Mutating a nanobody against CcmA

The target was the cell shape determination protein CcmA from Burkholderiaceae.

Target sequence: MESFDTLVGKSSVIHGRMTVHDSLRIDGKVFGNLEPADKYPCSIAVGPSGVVTGNIHCNKAYIAGKVIGNIFAKELIFLSDCAVVHGDISAEAFTIATGAVIEGTMLQANRKVRNPQSNQLRSSTSASSMTSV

Starting nanobody, numbered sequentially along the chain: QVQLVESGGGSVQAGGSLRLSCAASGYVSSILIVAWFRQAPGKGDERVAVIYIVFDRGNYADSVKGRFTISQDNAKNTVYLQMNSLKPEDTALYYCASEYYTPGRTIEINWGQGTQVTVSS

Predicted complex (target, then binder):
Amino acid sequence: MESFDTLVGKSSVIHGRMTVHDSLRIDGKVFGNLEPADKYPCSIAVGPSGVVTGNIHCNKAYIAGKVIGNIFAKELIFLSDCAVVHGDISAEAFTIATGAVIEGTMLQANRKVRNPQSNQLRSSTSASSMTSV
Amino acid sequence: QVQLVESGGGSVQAGGSLRLSCAASGYVSSILIVAWFRQAPGKGDERVAVIYIVFDRGNYADSVKGRFTISQDNAKNTVYLQMNSLKPEDTALYYCASEYYTPGRTIEINWGQGTQVTVSS
């Protein structure tokens, strides 16, 4: 299970750009863009109480709070059932729970061909049934 | 790759409690969602609970809401299903599944083998 090295706590308010080296969990408010440190992958999580006003650039984004701005993730965007995004989202893969709100466009970039894993391809009863809570 | 092993099943009288465990191994840092399903003889599968791992947030089927609680222990890489006020109609094979992301691949699902729960009147 993924852990996060840096926390913006629930009562914190940050103004300005943040450069993320590894991982960042946001439970407070950030006014500014979130960007990876040069050439290093990063993961960003916006918790249920978190608000980001600005653009997010990362490898993986996990959203349960509010983002006012665009999300550009190289690998994955995960939206929980209480996520609210006002802006465009772009990733190779999405997991979007029922109840998530997107007011913008969704672009799935660089889609990977699934490996031939016969049970998952033919008998998979559903990635969608797990995400449709 | 993620592997799941269920435990904690057994027989209990109506009104009793059991706690099921879903122990994850392998690539556990990539797990996004863990869900508990059940299958009673002659019935289709029912998803009873799901947990969003990053946010420690659970959701439940109406049939178990208020009686079952899904939770996680990150130190043990284990997801639990606490089942209280058990009824004979809760008798089923219970199994967990994980949804996880593997870099260079898509979203993948692994299933456990299941653990039997039997609730007698």
């Amino acid at each position: 299970m993924e852990s996060f090295d840096t926390l913006v706590g629930k009562s914190s308010v940050i103004h300005g750009r943040m450069t993320v080296h590894d991982s960042l969990r946001i439970d407070g408010k950030v006014f500014g863009n979130l960007e990876p440190a040069d050439k290093y992958p990063c993961s960003i999580a916006v918790g249920p109480s978190g608000v980001v006003t600005g653009n997010i650039h990362c490898n993986k984004a996990y959203i349960a709070g509010k983002v006012i701005g665009n999300i550009f993730a190289k690998e994955l965007i995960f939206l929980s059932d209480c996520a609210v995004v006002h802006g465009d989202i772009s990733a190779e893969a999405f997991t979007i729970a029922t109840g998530a709100v997107i007011e913008g466009t969704m672009l799935q970039a660089n889609r990977k061909v699934r490996n031939p894993q016969s049970n998952q391809l033919r008998s998979s009863t559903s990635a969608s049934s797990m995400t449709s809570v | 790759q993620v592997q799941l092993v269920e435990s904690g099943g057994g027989s209990v009288q109506a009104g009793g409690s059991l706690r099921l465990s879903c122990a994850a191994s392998g690539y556990v840092s990539s797990i996004l969602i863990v869900a508990w399903f059940r299958q009673a003889p002659g019935k289709g599968d029912e998803r009873v609970a799901v947990i969003y791992i990053v946010f420690d947030r659970g959701n439940y089927a109406d049939s178990v809401k208020g009686r079952f609680t899904i939770s996680q222990d990150n130190a043990k890489n284990t997801v639990y299903l606490q089942m209280n006020s058990l009824k004979p109609e809760d008798t089923a094979l219970y199994y967990c599944a994980s949804e996880y992301y593997t870099p260079g691949r898509t979203i993948e699902i692994n299933w456990g083998q299941g653990t039997q729960v039997t609730v007698s009147s």

Every structure and every change in binding described here was predicted by a computational model, and none was measured.

Mutant 1. We began in the nanobody's CDR3 with Y101→R. The tyrosine lay against the target's E75, L76 and A93. Relative to the starting design, our first template, the mutation seemed to disfavor complex formation. The model could not place this mutant with confidence, so there were no new contacts to inspect. An arginine might look attractive beside a glutamate, but it was probably a poor substitute for a flat ring over leucine and alanine.

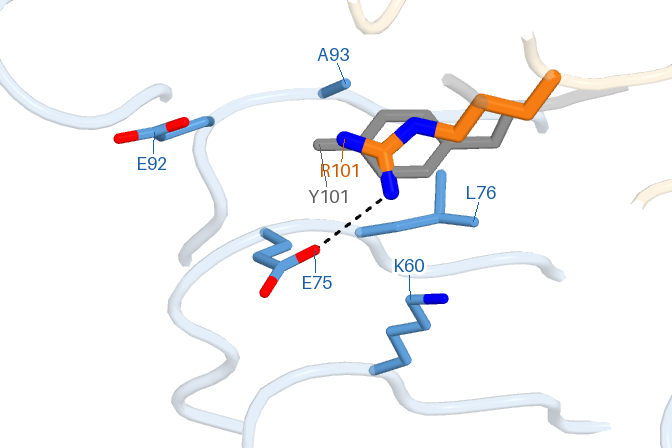
Y101→R, with the old side chain in gray, the new one in orange, and the target's K60, E75, L76, E92 and A93 in blue. In every panel, a dashed line is a polar contact in that particular model; the text follows the consensus of the predictions, so the two can differ.

Mutant 2. Next came V28→T in CDR1, where the valine only grazed the target's M1. The predicted effect on binding was favorable, and this mutant became the template. The threonine made no lasting contact with the target, but the pose shifted. The nanobody's S30 gained a hydrogen bond to the target's K60, while its E99 and T106 lost contact with the target's M130 and R114, respectively. Any benefit was presumably indirect, since the threonine's own contacts could not explain it.

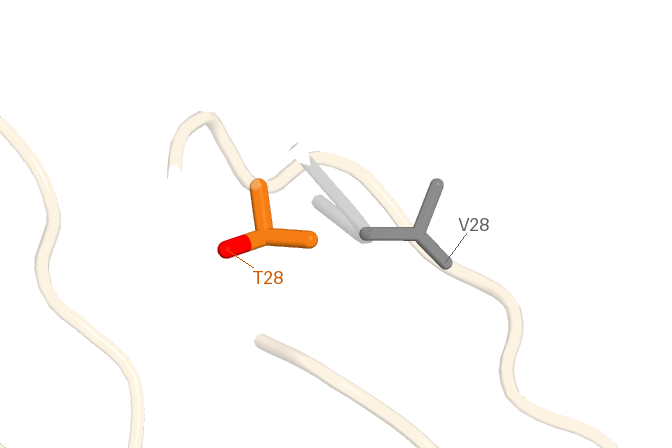
V28→T, with the old nanobody laid onto the new pose and no target residue near enough to be drawn.

Mutant 3. In CDR2 we tried F55→S. This phenylalanine nestled among the target's R25, A45, V46, G47, Y62, I63, A64 and F78. Scoring the mutation suggested much poorer binding, and no reliable pose emerged. The ring had occupied a largely hydrophobic pocket, which a small, polar serine would leave mostly empty. We had probably removed an anchor of the interface.

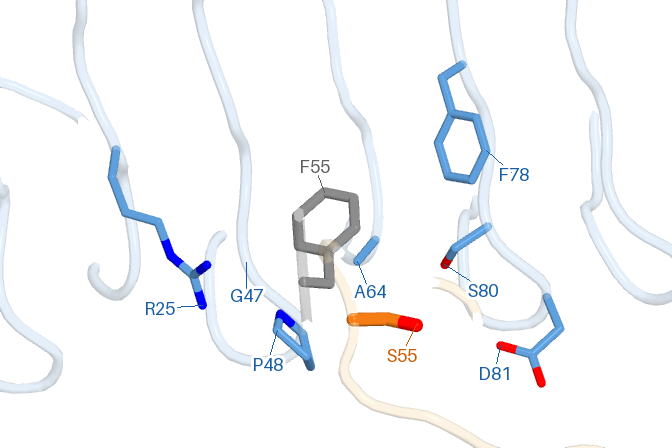
F55→S beside the target's R25, G47, P48, A64, F78, S80 and D81.

Mutant 4. Two residues along, we made R57→Y, replacing an arginine that formed a salt bridge with the target's D81. Relative to the template, this seemed to favor complex formation, and we carried it forward. The tyrosine hydrogen-bonded to the target's S80 and D81 and rested against P48 and C82, although the hydrogen bond from the nanobody's S30 to the target's K60 disappeared. An exposed salt bridge competes with water and can be worth less than it looks. Tyrosine likely did better by keeping a polar link to D81 while also covering the neighboring surface.

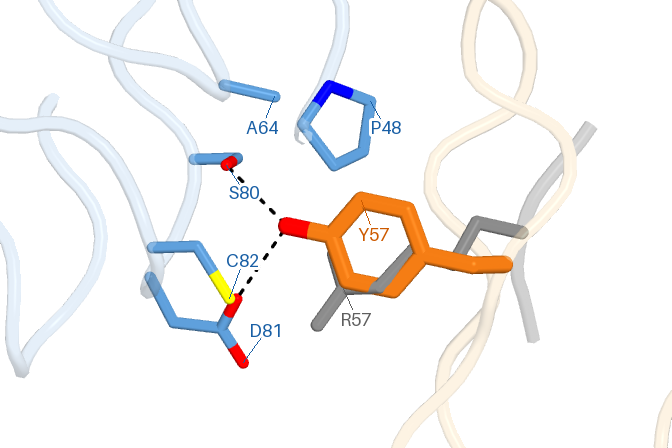
R57→Y with the target's P48, A64, S80, D81 and C82.

Mutant 5. Back in CDR3, G104→S changed a glycine that had no persistent contact with the target. The computed effect on binding was favorable, and the serine joined the template. It made no lasting contact either, but its neighbor R105 now leaned on the target's E75 and formed a salt bridge with E92. Serine allows fewer backbone conformations than glycine, so it may have settled the loop into a shape that presented the arginine to those acids.

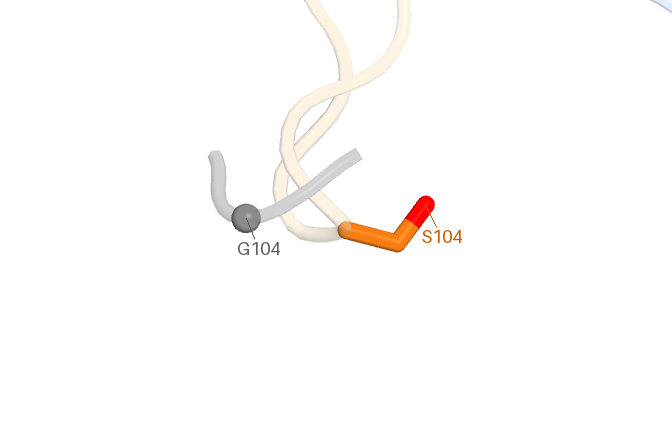
G104→S, with no target residue close enough to appear.

Mutant 6. We returned to the CDR2 phenylalanine with F55→W. The original ring still sat in the pocket that included the target's A45, V46, Y62, I63 and F78. The prediction was for much poorer binding, so the phenylalanine stayed. The tryptophan kept most of the old contacts, lost A45, reached P48 and S80, and even hydrogen-bonded to the backbone of the target's V46. Those contacts alone did not explain the loss. Taken with the serine result, it suggested a pocket that needed filling but could not comfortably take the larger double ring.

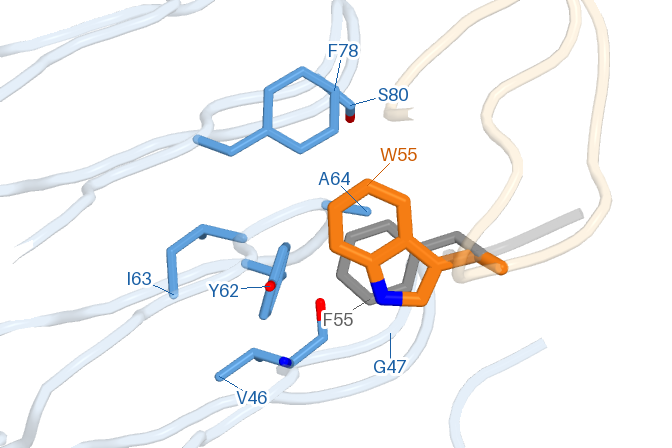
F55→W among the target's V46, G47, Y62, I63, A64, F78 and S80.

Mutant 7. With E99→Q we removed a negative charge from CDR3, at a glutamate that in this template lay against the target's M130. The mutation seemed to leave complex formation essentially unaffected, and we did not keep it. The glutamine touched the same methionine, and the nanobody's A97 came into contact with it too. The two side chains are nearly the same shape, and the charge apparently mattered little against this nonpolar partner.

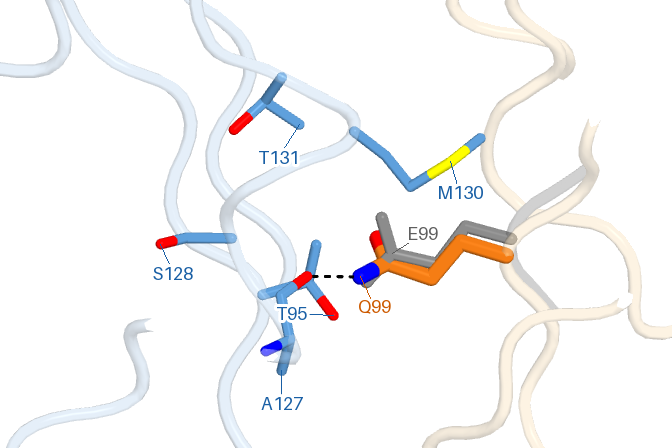
E99→Q near the target's T95, A127, S128, M130 and T131.

Mutant 8. Further along CDR3 came I107→P. The isoleucine only brushed the target's L76, A93, F94 and T95. The modelled effect on binding was detrimental. The proline still skimmed A93, F94 and T95, but the rest of the loop changed partners. The nanobody's E99 gained a hydrogen bond to the target's T95, and its Y101 traded the target's K60 for contact with A93 and a hydrogen bond to the backbone of E75. Meanwhile, R105 lost both of the target's glutamates, E75 and E92. Proline's rigid backbone may have reshaped the loop, with the new bonds failing to make up for the lost salt bridge.

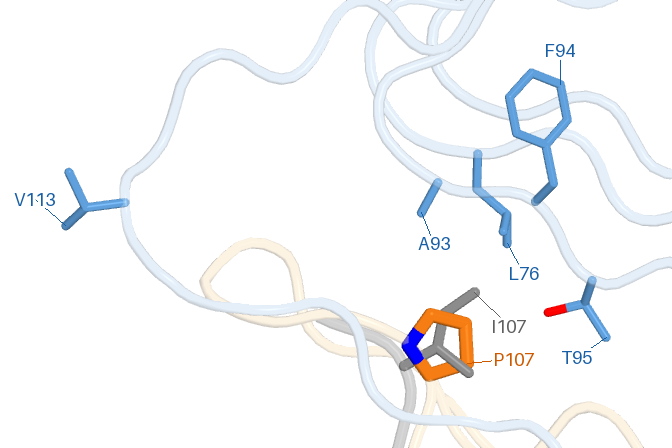
I107→P alongside the target's L76, A93, F94, T95 and V113.

Mutant 9. We revisited the CDR3 tyrosine with Y101→G. By now its ring rested on the target's K60 and L76. Scoring this mutation suggested far poorer binding. The glycine held no stable contact with the target, and it may also have loosened the loop. Since arginine had also fared worse here, the likely requirement was a broad ring that could cover the leucine.

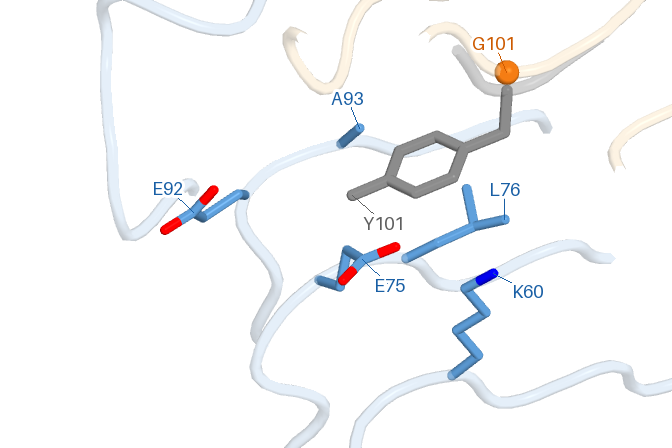
Y101→G with the target's K60, E75, L76, E92 and A93.

Mutant 10. Near the end of CDR3, N110→L replaced an asparagine that made no consistent contact with the target. Relative to the template, complex formation seemed about the same, so the asparagine remained. The leucine found no partner either. Presumably the added hydrophobicity earned nothing because there was no target surface to bury it against.

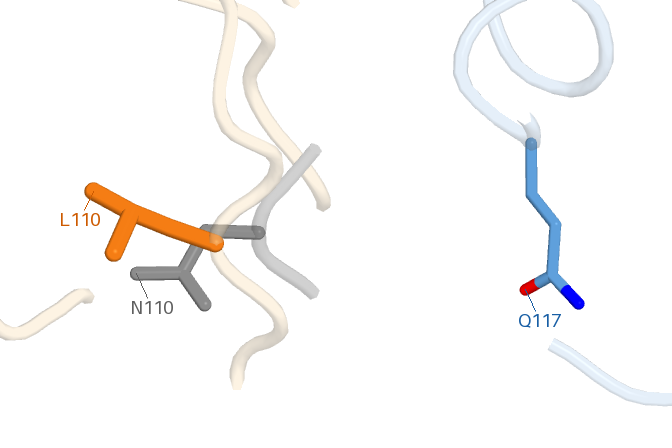
N110→L and the target's Q117.

Mutant 11. Then we tried R105→Y in CDR3, at the arginine that touched the target's E75 and formed a salt bridge with E92. The predicted effect on binding was strongly detrimental. The tyrosine lay against both glutamates, but it had no positive charge to pair with them. This same substitution had been favorable at position 57, where the ring found proline and cysteine to cover and made hydrogen bonds. Here it probably just crowded acidic groups without compensating their charge.

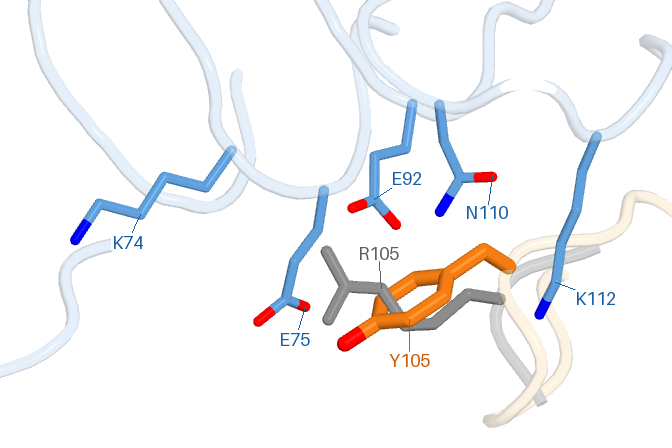
R105→Y near the target's K74, E75, E92, N110 and K112.

Mutant 12. At the same position, R105→Q put a neutral, flexible side chain in place of the arginine that engaged the target's E75 and E92. Scoring it suggested poorer binding, though the drop was smaller than with tyrosine. The glutamine made only glancing contact with the target's E75, E92, A93 and K112. Both neutral replacements lost the salt bridge, which pointed to the positive charge as the important feature.

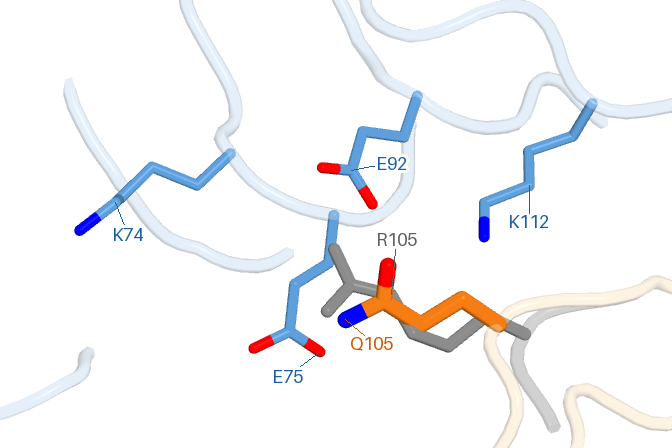
R105→Q near the target's K74, E75, E92 and K112.

Mutant 13. I107→D introduced a charge in CDR3 where the isoleucine lightly touched the target's L76, A93, F94 and T95. Relative to the template, the mutation seemed to disfavor complex formation. The aspartate formed a salt bridge with the target's R114 and contacted S118, but the nanobody's R105 again let go of E75 and E92. Proline and aspartate thus shared one consequence, suggesting that the isoleucine helped hold the loop where R105 could reach its partners.

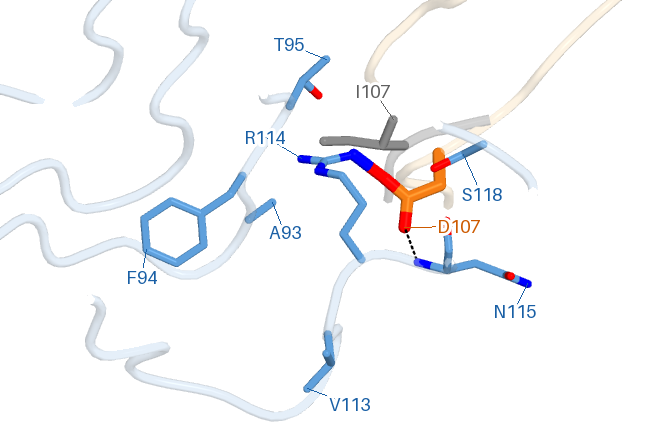
I107→D with the target's A93, F94, T95, V113, R114, N115 and S118.

Mutant 14. At the base of the nanobody's CDR3 we made A97→V. The alanine had only a marginal contact with the target's M130. The computed effect on binding was favorable, and this became the new template. The pose shifted, and the valine met V133, the last residue of the target sequence. The nanobody's I33 also contacted V133, its framework R47 hydrogen-bonded to that residue's backbone, and its E99 came to rest against the target's T95. The larger nonpolar side chain probably helped form a hydrophobic seat for the end of the target chain.

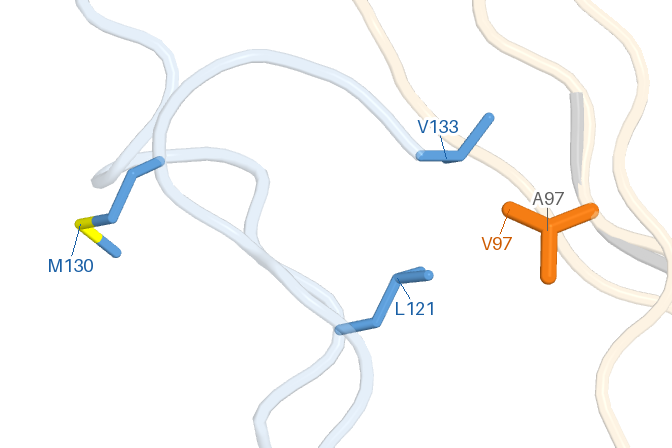
A97→V with the target's L121, M130 and V133.

Mutant 15. Y57→T in CDR2 replaced the tyrosine that covered the target's P48, A64, S80 and C82 and hydrogen-bonded to S80 and D81. Scoring the mutation suggested poorer binding, and the tyrosine stayed. The threonine just reached P48, and the contact between the nanobody's E99 and the target's T95 was lost too. Threonine still carried a hydroxyl, but apparently lacked the length to deliver it and the ring to cover the surface.

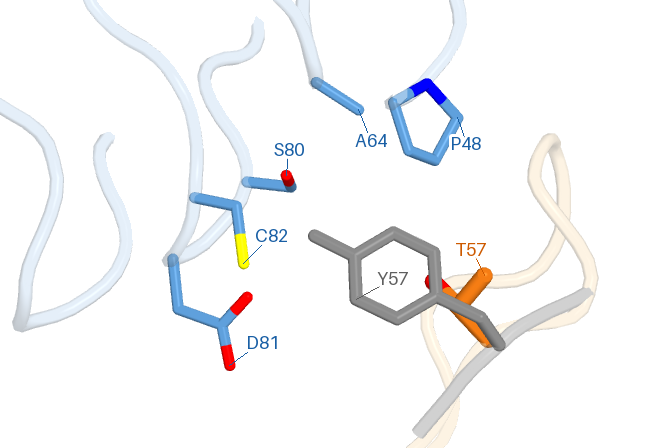
Y57→T with the target's P48, A64, S80, D81 and C82.

The best design was therefore mutant 14, carrying V28→T + R57→Y + G104→S + A97→V. It was predicted to bind far better than the starting nanobody, and its interface was modelled with confidence.

Final sequence: QVQLVESGGGSVQAGGSLRLSCAASGYTSSILIVAWFRQAPGKGDERVAVIYIVFDYGNYADSVKGRFTISQDNAKNTVYLQMNSLKPEDTALYYCVSEYYTPSRTIEINWGQGTQVTVSS

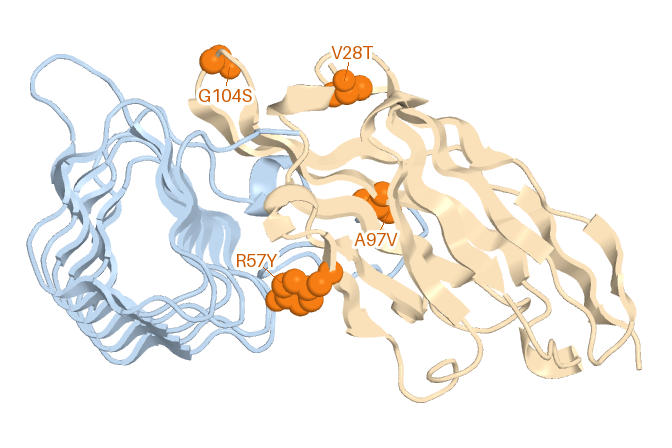
The whole final complex, with the target in pale blue, the nanobody in pale orange, and the side chains that differed from the start as orange spheres.

So what did this target want from a binder? In CDR2, the predictions favored phenylalanine at position 55, filling the pocket that included the target's A45, V46, Y62, I63 and F78. They favored tyrosine at 57, combining a ring against the target's P48 and C82 with hydrogen bonds to S80 and D81. In CDR3, they favored tyrosine at 101 over the target's L76, and a positively charged arginine at 105 facing E75 and E92. Serine at 104 and isoleucine at 107 appeared to support that arginine, while threonine at 28 helped without a lasting contact of its own. Valine at 97 helped receive the target's V133, although a contact with a potentially mobile chain end deserved some caution.

The predictions argued against a much smaller or a bulkier side chain at 55, against losing the ring at 57 or 101, and against neutralizing 105. They also disfavored proline or aspartate at 107, where new contacts came at the expense of the R105 salt bridge. Removing the charge at 99 or adding a hydrophobic side chain at 110 brought no predicted gain.